# A nanobody against myosin heavy chain 11

The starting design is a 121-residue nanobody, modelled with its CDR2, CDR3 and framework resting against part of myosin heavy chain 11. All structures and binding effects here come from computation, and none has been measured in a laboratory.

Target sequence: MAQKDQLSDDEKFLFVDKNFINNPVAQADWAAKKLVWVPSEKQGFEAASIKEEKGDEVIVELVENGKKVTVGKDDIQKMNPPKFSKVEDMAELTCLNEASVLHNLRERYFSGLIYTYSGLFCVVVNPYKQLPIYSEKIIEMYKGKKRHEMPPHIYAIADTAYRSMLQDREDQSILCTGESGAGKTENTKKVIQYLAMVASSHKGKKDTSITVSGRSCPLAATWQMGLGLEG

Starting nanobody: QVQLQESGGGLVQAGGSLRLSCAASGRTSRIKGMGWYRQAPGKERELVATIIDGFILTYADSVRGRFTIARDNAKNTVYLQMNSLNPEDTAVYYCNALAYDPERGGIVDYWGQGTQVTVSS

Folding the sequences together gives this model.
């Protein structure tokens, strides 16, 4: 199997580069330095190593510049080992906290990966541009696949709902949530377009339906994690 | 290309009913699905209902049980029967068609101009 050419121009927006995940130097550095997340005005959070703990305060050394700062113990968030970098499902993180979730989404987004699972939800980070991951080729890649067999995509949610509707003869429900303007309508359209493509290969008449639920969540902490679908 | 013409909007009292119609013309043989979206002032456009390939029905949760979508294939027309209307249903309703575009190898959207539905209390 050819390593360099396994990811076509469209596939690079879906699949993680496997060579990045297995970095033994990063794993050793994480373990040796006792790395954690601390608050950063510039970046929201930043990496630091724990140097001394005094009651409710901790002295840490910032990785970027080597400066020692004092932070409250409750402001420190545990960092996952590097082998969990860019995980496809954040429910698999060893340390599930705000900094680790945001870091995983950020790392995936900078790699062009806008979909990430979080348990039953598919979190979408709006790229504000067209990506080449909605073609007929991509639809065919997800058709009939189980969720774990393909990288995160809204098509996996749609296909699961479609297959369950046909096989179980039961109505299905897809929940989409997020702040207004987060892309709920665009993601709903992607689901409907997927169904229009896969249904063209079926000619049965059935009295079944797929319900799409939309909910607004005005909480500021949820806006960029905004769109999840639930089957 | 596909052109869409809506009709049937208007003013109705809460609890009342309306029936929207949308006729498609042009290259209608490529249409895989038709449906309705709506947009209230200050809100984003949202799904109401679609009918795909004549048998897959999708509904927004807020309208399920009150609205019924149906298609007359002979007339390339989709209907939205809206019952038990409430003021929150007030919006511009847009007809949508999903058509296969062989140049792109995928589905593209076509939209109507919209029809106003106003539900008074």
């Amino acid at each position: 199997m050819a390593q360099k050419d396994q990811l076509s121009d469209d596939e690079k927006f879906l699949f993680v580069d496997k060579n990045f995940i297995n970095n033994p130097v990063a794993q050793a550095d994480w373990a040796a330095k006792k790395l954690v997340w601390v608050p950063s005005e510039k970046q929201g959070f930043e990496a630091a190593s724990i140097k001394e703990e005094k009651g409710d305060e901790v002295i840490v050394e910032l990785v970027e510049n080597g400066k020692k700062v004092t932070v409250g113990k409750d402001d420190i968030q545990k960092m996952n080992p590097p082998k969990f970098s860019k995980v496809e499902d954040m429910a698999e993180l060893t340390c599930l906290n705000e900094a680790s979730v945001l870091h995983n989404l950020r790392e995936r987004y900078f790699s062009g990966l806008i979909y990430t699972y979080s348990g039953l939800f598919c979190v979408v980070v709006n790229p504000y541009k067209q990506l080449p991951i909605y073609s007929e080729k991509i639809i065919e890649m997800y058709k009939g696949k189980k969720r774990h067999e393909m990288p995160p995509h809204i098509y996996a949610i749609a296909d699961t709902a479609y297959r369950s509707m046909l096989q179980d003869r039961e109505d299905q429900s897809i929940l989409c949530t997020g702040e207004s303007g987060a892309g709920k309508t665009e993601n709903t359209k992607k689901v409907i377009q997927y169904l229009a493509m896969v249904a063209s290969s079926h000619k049965g008449k059935k009295d079944t339906s797929i319900t799409v639920s939309g909910r607004s969540c005005p909480l500021a902490a949820t806006w960029q994690m905004g769109l999840g679908l639930e089957g | 290309q596909v052109q869409l013409q809506e009709s049937g909007g208007g003013l109705v009292q809460a609890g009342g009913s309306l029936r929207l119609s949308c006729a498609a013309s042009g290259r209608t043989s490529r249409i895989k699905g038709m449906g309705w979206y709506r947009q209230a002032p200050g809100k984003e456009r949202e799904l109401v209902a679609t009918i795909i390939d004549g048998f897959i029905l999708t509904y927004a949760d807020s309208v399920r049980g009150r609205f019924t979508i149906a298609r007359d294939n002979a007339k390339n027309t989709v209907y939205l029967q809206m019952n038990s209307l409430n003021p929150e249903d007030t919006a511009v309703y847009y007809c949508n068609a999903l058509a296969y575009d062989p140049e792109r190898g995928g589905i593209v959207d076509y939209w109507g101009q919209g029809t106003q539905v106003t539900v008074s209390s």

Residues are numbered sequentially along each chain, not by an antibody scheme. The nanobody's CDR2 runs alongside a target strand, where its Leu57 and Tyr59, followed by framework Asp61, form backbone hydrogen bonds with target Ile210 and Val212. Nanobody Tyr37, Ile52, Thr58 and Ile107 lie against a helical stretch of the target from Thr185 to Met197, while Ile56 packs on target Tyr162 and Met165. In CDR3, Tyr100 hydrogen-bonds to target Glu136, and Asp109 forms a salt bridge with target Lys189. Every swap below is in the nanobody and is made on the best design so far.

Trial 1. Incorporating Y59L+L98V+Y100L is predicted to leave affinity about the same. Leu59 keeps the tyrosine's hydrogen bonds to target Ile210 and Val212, as it can because they use only the backbone. In CDR3, Val98 packs on target Gln193, which the leucine only grazed. Leu100 has no hydroxyl to offer target Glu136 and hardly reaches Met197. These gains and losses may offset one another, and the starting design stays in place.

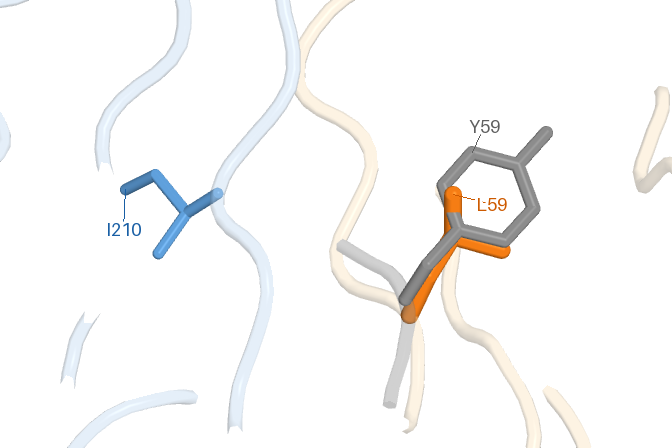
Y59L near target Ile210, with the old side chain in gray, the new one in orange and target residues in blue. These views use one predicted model apiece and draw its polar contacts as dashes; the description keeps to bonds found in a majority of the models.

Trial 2. Relative to the best design so far, L57K+Y100R strengthens the predicted association with the target. Lys57 keeps the backbone bond to target Ile210 and adds a salt bridge to Asp207. Arg100 replaces the tyrosine's hydrogen bond to target Glu136 with a salt bridge and still packs on Met197. Placing positive charges beside acidic target residues is a plausible source of the gain, although neither swap is tested alone. Both are carried forward.

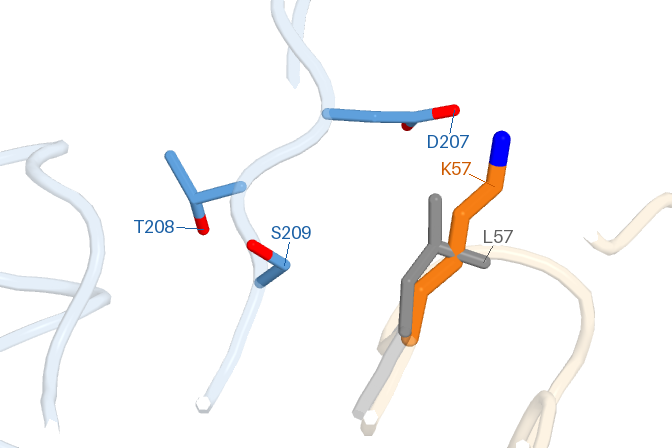
L57K beside target Asp207, Thr208 and Ser209.

Trial 3. I52H+D109A makes predicted binding much weaker. The variant has no reliable modelled pose, so only the old contacts offer clues. Ile52 in CDR2 packed on target Leu195 and Ala196, a nonpolar patch that may suit a polar histidine ring poorly. Alanine at CDR3 position 109 cannot keep the salt bridge to target Lys189. Either swap could be responsible, and both are dropped.

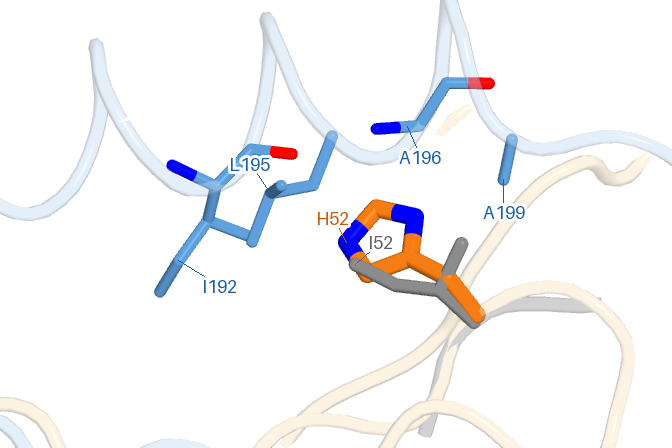
I52H laid onto the earlier design's pose, near target Ile192, Leu195, Ala196 and Ala199.

Trial 4. The computed change in binding for D53H+F55Y+K57L is negligible. CDR2 nevertheless rearranges. His53 hydrogen-bonds to the backbone of target Ala196 and Ala199, and Tyr55 to that of Ser200. The strand pairing slides along, so that residue 55 now pairs with target Ile210 and residue 57 with Val212. Leu57 gives up the salt bridge to target Asp207, and framework Leu47 loses its packing on Thr188 and Val212. The new hydrogen bonds may simply make up for those losses, and the swaps are not kept.

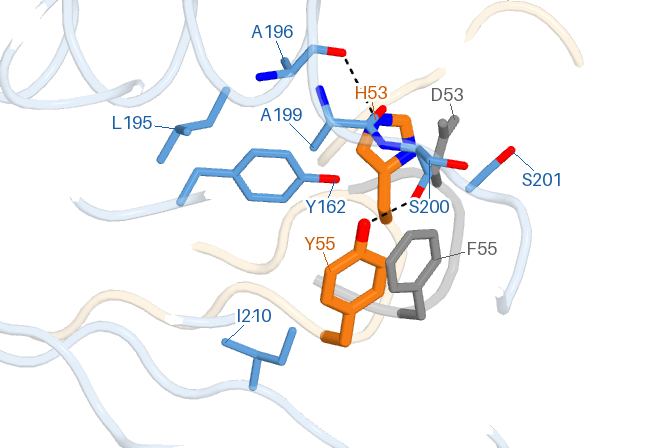
F55Y and D53H among target residues including Ala196, Ala199, Ser200 and Ile210.

Trial 5. Incorporating I52V+K57Q+D109L is expected to reduce affinity sharply. No convincing pose emerges. Valine shortens the side chain facing target Leu195 and Ala196, while Gln57 and Leu109 remove the charges that paired with target Asp207 and Lys189. Trial 4 lost the Asp207 bridge without harm, whereas trial 3 also lost the acid at 109 and fared badly. That makes D109L the likelier cause, and the variant is set aside.

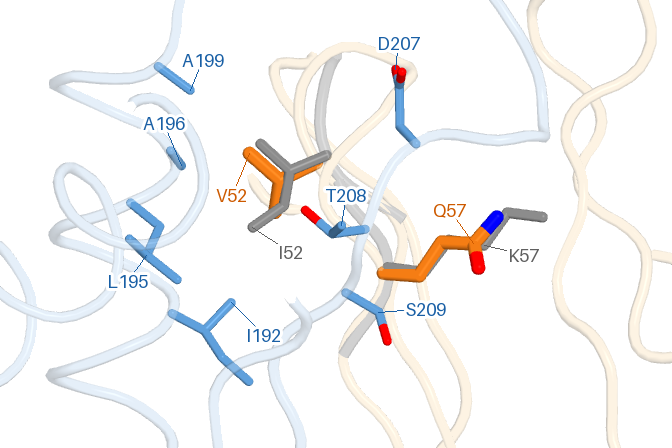
I52V and K57Q, with target residues including Leu195, Ala196 and Asp207.

Trial 6. Relative to the best design so far, I56T+D109L greatly weakens the modelled association. Again the complex cannot be placed with confidence. Threonine puts a smaller, more polar group where CDR2 Ile56 packed on target Tyr162 and Met165, and leucine leaves target Lys189 without its partner. The repeated pattern suggests that position 109 needs a negative charge, though a separate cost from I56T cannot be excluded. Neither swap is retained.

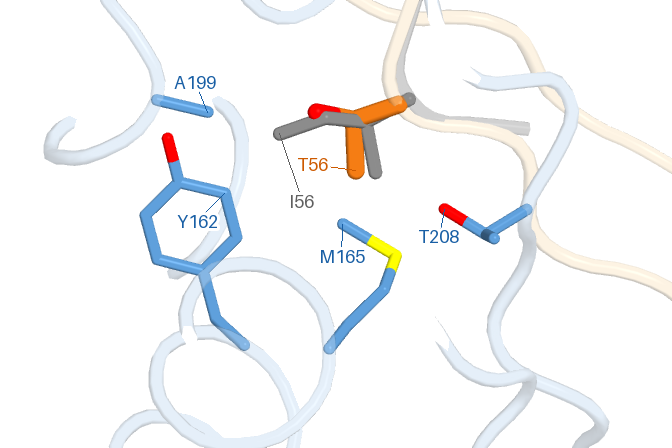
I56T near target Tyr162, Met165, Ala199 and Thr208.

Trial 7. I52H+Y59H+L98H makes binding far weaker in the prediction. There is no trustworthy pose, even though Asp109 is still present. Before the swaps, Ile52 and Leu98 packed on the target helix at Leu195, Ala196 and Ile192, and Tyr59 lay on target Ser209 while pairing with the strand. Histidine can make the same backbone bonds as tyrosine, so polar rings against the nonpolar helix face seem the more likely problem. I52H also appeared in trial 3, but is never isolated. The variant is discarded.

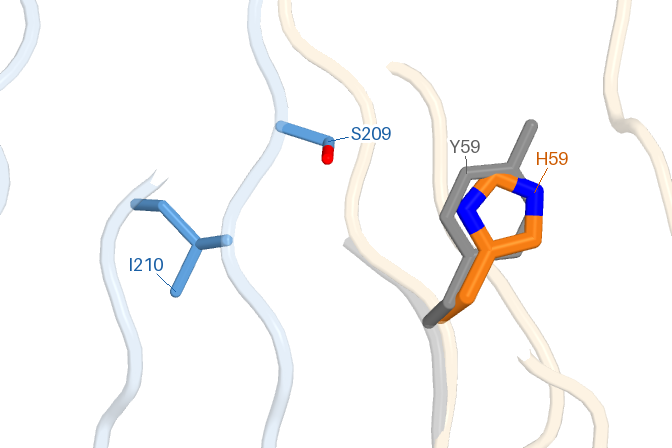
Y59H laid onto the earlier design's pose, beside target Ser209 and Ile210.

Trial 8. The computed change in binding for G54N+T58I+Y59R is an increase. Ile58 packs on target Ile192 as the threonine did, and its wholly nonpolar side chain may be a better match there. Like the glycine before it, Asn54 makes no lasting contact. Arg59 makes none either in this model, although the tyrosine paired with the target strand. Elsewhere, nanobody Ile107 gains packing on target Gln193 and Arg64 loses a salt bridge to target Asp171. The contacts do not clearly explain the gain. All three swaps are carried forward.

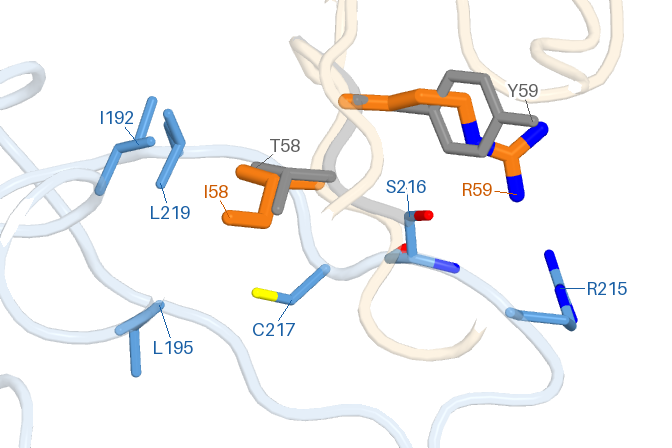
Y59R and T58I, with the old binder laid onto the new pose, near target Ile192, Leu195 and Arg215.

Trial 9. Incorporating N54G+K57T+R59Y is not expected to alter affinity appreciably. In the best design so far, Lys57 no longer holds a steady contact, and neither does Arg59. Here Thr57 forms a backbone bond with target Ile210, Tyr59 forms one with Val212, and Gly54 just brushes Asp207. Threonine and tyrosine both sit comfortably in strands, yet the restored pairing brings no net gain, and the swaps are not adopted.

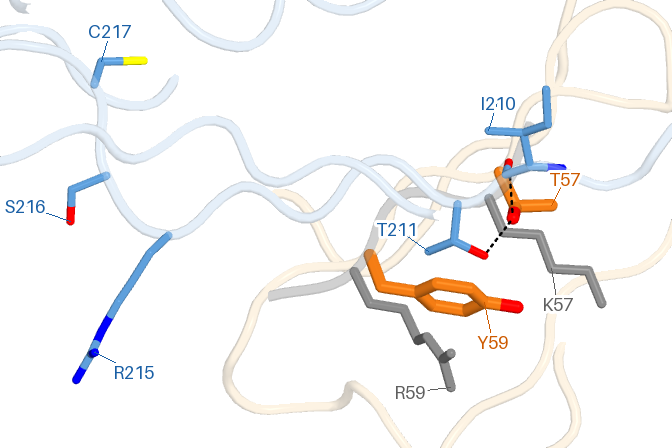
R59Y and K57T, with target residues including Ile210, Thr211 and Arg215.

Trial 10. Relative to the best design so far, I52V+N54G+R59Y leaves the predicted association essentially unchanged. Val52 covers target Leu195 and Ala196 just as isoleucine does, so it is unlikely to account by itself for trial 5. Tyr59 packs on target Ser209 and pairs with Ile210 and Val212, while Gly54 stays out of contact. Trials 9 and 10 both undo the trial 8 swaps at 54 and 59 without evident cost, which points indirectly to Ile58 as the useful one. The best design so far stands.

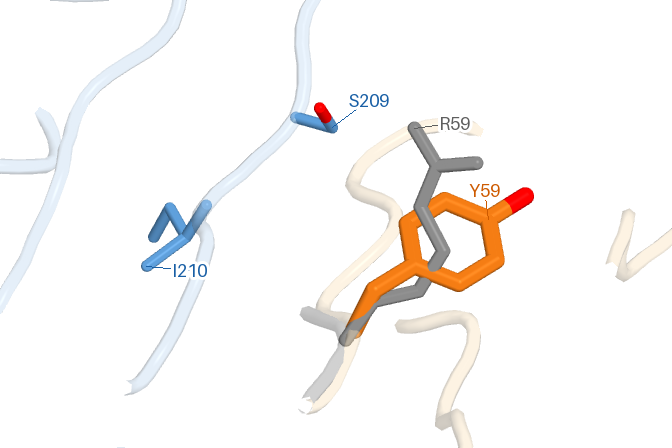
R59Y, with the old binder laid onto the new pose, beside target Ser209 and Ile210.

Trial 11. N54Y+F55L+L98I makes predicted binding little different. Tyr54 finds no regular partner. Phe55 had only glancing contacts, and Leu55 likewise skims the target, along Lys203 to Thr208. Ile98 packs on target Ile192, but nanobody Gly106 loses its backbone bond to target Glu136, and Ile107 loses Ala196. These loosely engaged positions appear to tolerate the swaps without benefiting, and none is kept.

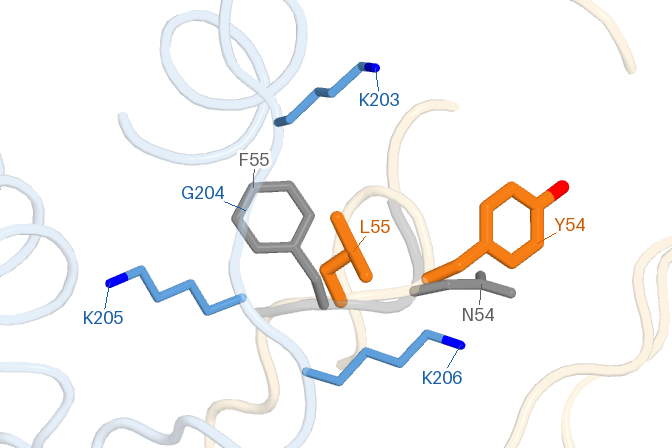
F55L and N54Y, with the old binder laid onto the new pose, near target Lys203, Gly204, Lys205 and Lys206.

Trial 12. The computed change in binding for I58L+R59A+I107V is close to none. Leu58 keeps target Ile192 and also reaches Leu195, consistent with this site accepting either aliphatic side chain. Ala59, like the arginine, has no persistent contact. The shorter Val107 in CDR3 holds target Gln193 and Met197 but lets go of Ala196. Nonpolar coverage of the helix is broadly preserved, and the best design so far is unchanged.

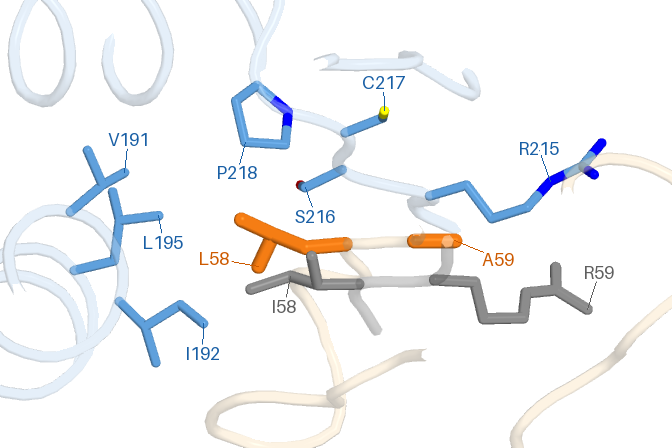
I58L and R59A, with target residues including Val191, Ile192, Leu195 and Arg215.

Trial 13. Incorporating R100V+G106I is predicted to have little effect on affinity. Both CDR3 positions disengage, however. Val100 loses the arginine's salt bridge to target Glu136 and its packing on Met197, and Ile106 lacks the glycine's backbone bond to Glu136. Together with trial 1, this suggests that contact with target Glu136 is dispensable and cautions against crediting Arg100 alone for trial 2. The swaps are not carried forward.

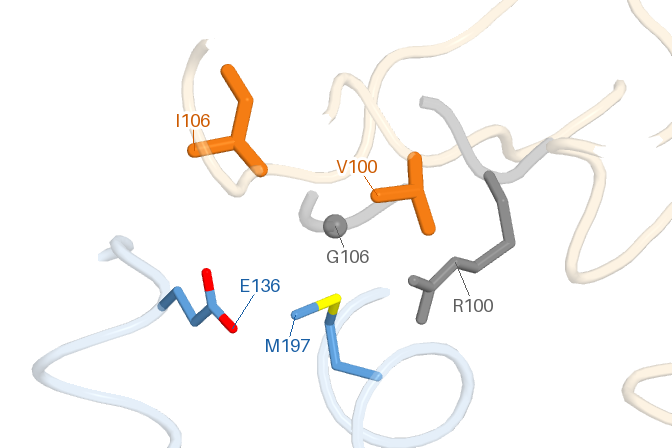
G106I and R100V near target Glu136 and Met197.

Trial 14. Relative to the best design so far, F55H+K57T+D109E strengthens the modelled association. Where Phe55 made only fleeting contact, His55 packs on target Asp207 and forms a backbone bond with Thr208. Thr57, replacing an unengaged lysine, pairs with target Thr208 and Ile210 and packs on Ser209. Glu109 keeps the salt bridge to target Lys189, though not the aspartate's hydrogen bond to Gln193. The longer strand pairing may explain the gain, but K57T brought no net benefit among the swaps of trial 9, so credit belongs to the combination. All three are carried forward.

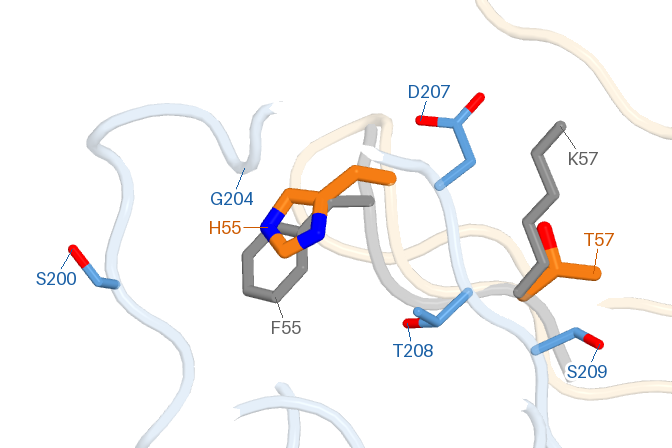
F55H and K57T, with the old binder laid onto the new pose, near target Asp207, Thr208 and Ser209.

Trial 15. K32R+A99H+G106I makes expected binding about as strong as before. In CDR1, Arg32 keeps the lysine's packing on target Ala196 and adds hydrogen bonds to the backbone of Ala196 and Ala199. The CDR3 residues His99 and Ile106 make no stable contact, and framework Tyr37 loses its packing on target Thr185. The added bonds yield no overall improvement, and the swaps are left out.

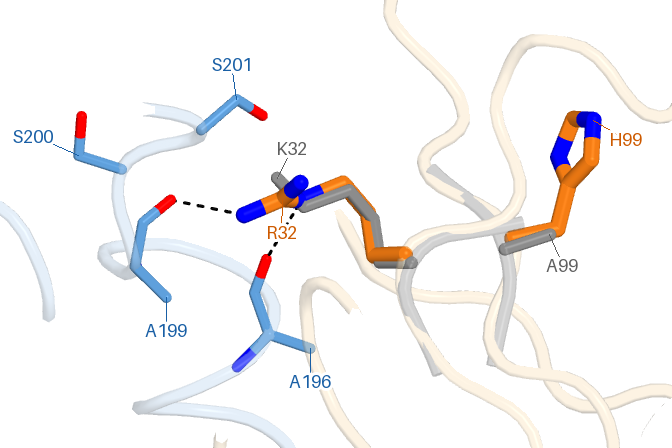
K32R and A99H near target Ala196, Ala199, Ser200 and Ser201.

The best design overall comes from trial 14 and differs from the start by G54N+F55H+L57T+T58I+Y59R+Y100R+D109E. It is predicted to bind far better than the starting design, and its interface is modelled with moderate confidence. In this model, Arg59 does pair with target Ile210 and Val212 and also hydrogen-bonds to Ser209.

Final nanobody: QVQLQESGGGLVQAGGSLRLSCAASGRTSRIKGMGWYRQAPGKERELVATIIDNHITIRADSVRGRFTIARDNAKNTVYLQMNSLNPEDTAVYYCNALARDPERGGIVEYWGQGTQVTVSS

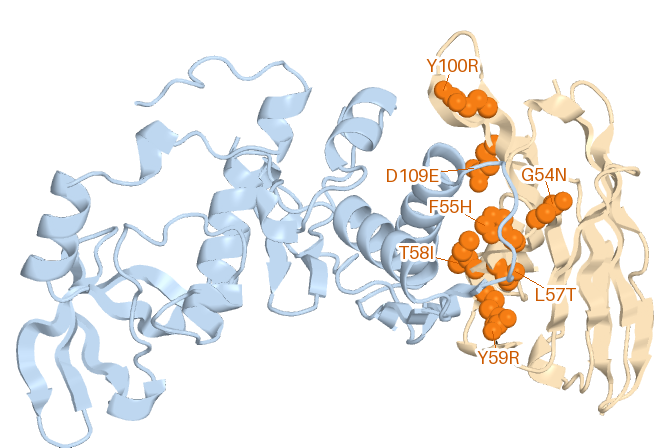
The whole final complex, with the target in pale blue, the binder in pale orange and the side chains that differ from the start as orange spheres.

For this target, the predictions favor a binder that pairs with the strand from Thr208 to Val212 and covers the nonpolar helix face at Ile192, Leu195 and Ala196. Nanobody residues 55, 57, 59 and 61 supply the pairing through their backbones. Side chains at 55, 57 and 59 can vary, and the best combination includes His55 and Thr57. Against the helix, the predictions favor aliphatic residues: isoleucine or valine at 52 and 107, and isoleucine or leucine at 58. They also favor aspartate or glutamate at 109, opposite target Lys189. Position 54 and the contact from position 100 to target Glu136 appear to matter less.

The swaps to avoid are those that remove the acid at 109 or put histidine at 52, since every such variant is predicted to bind far worse, although always in the company of other swaps. On thinner evidence, it is also prudent to keep position 98 aliphatic and to leave Ile56 against target Tyr162 and Met165.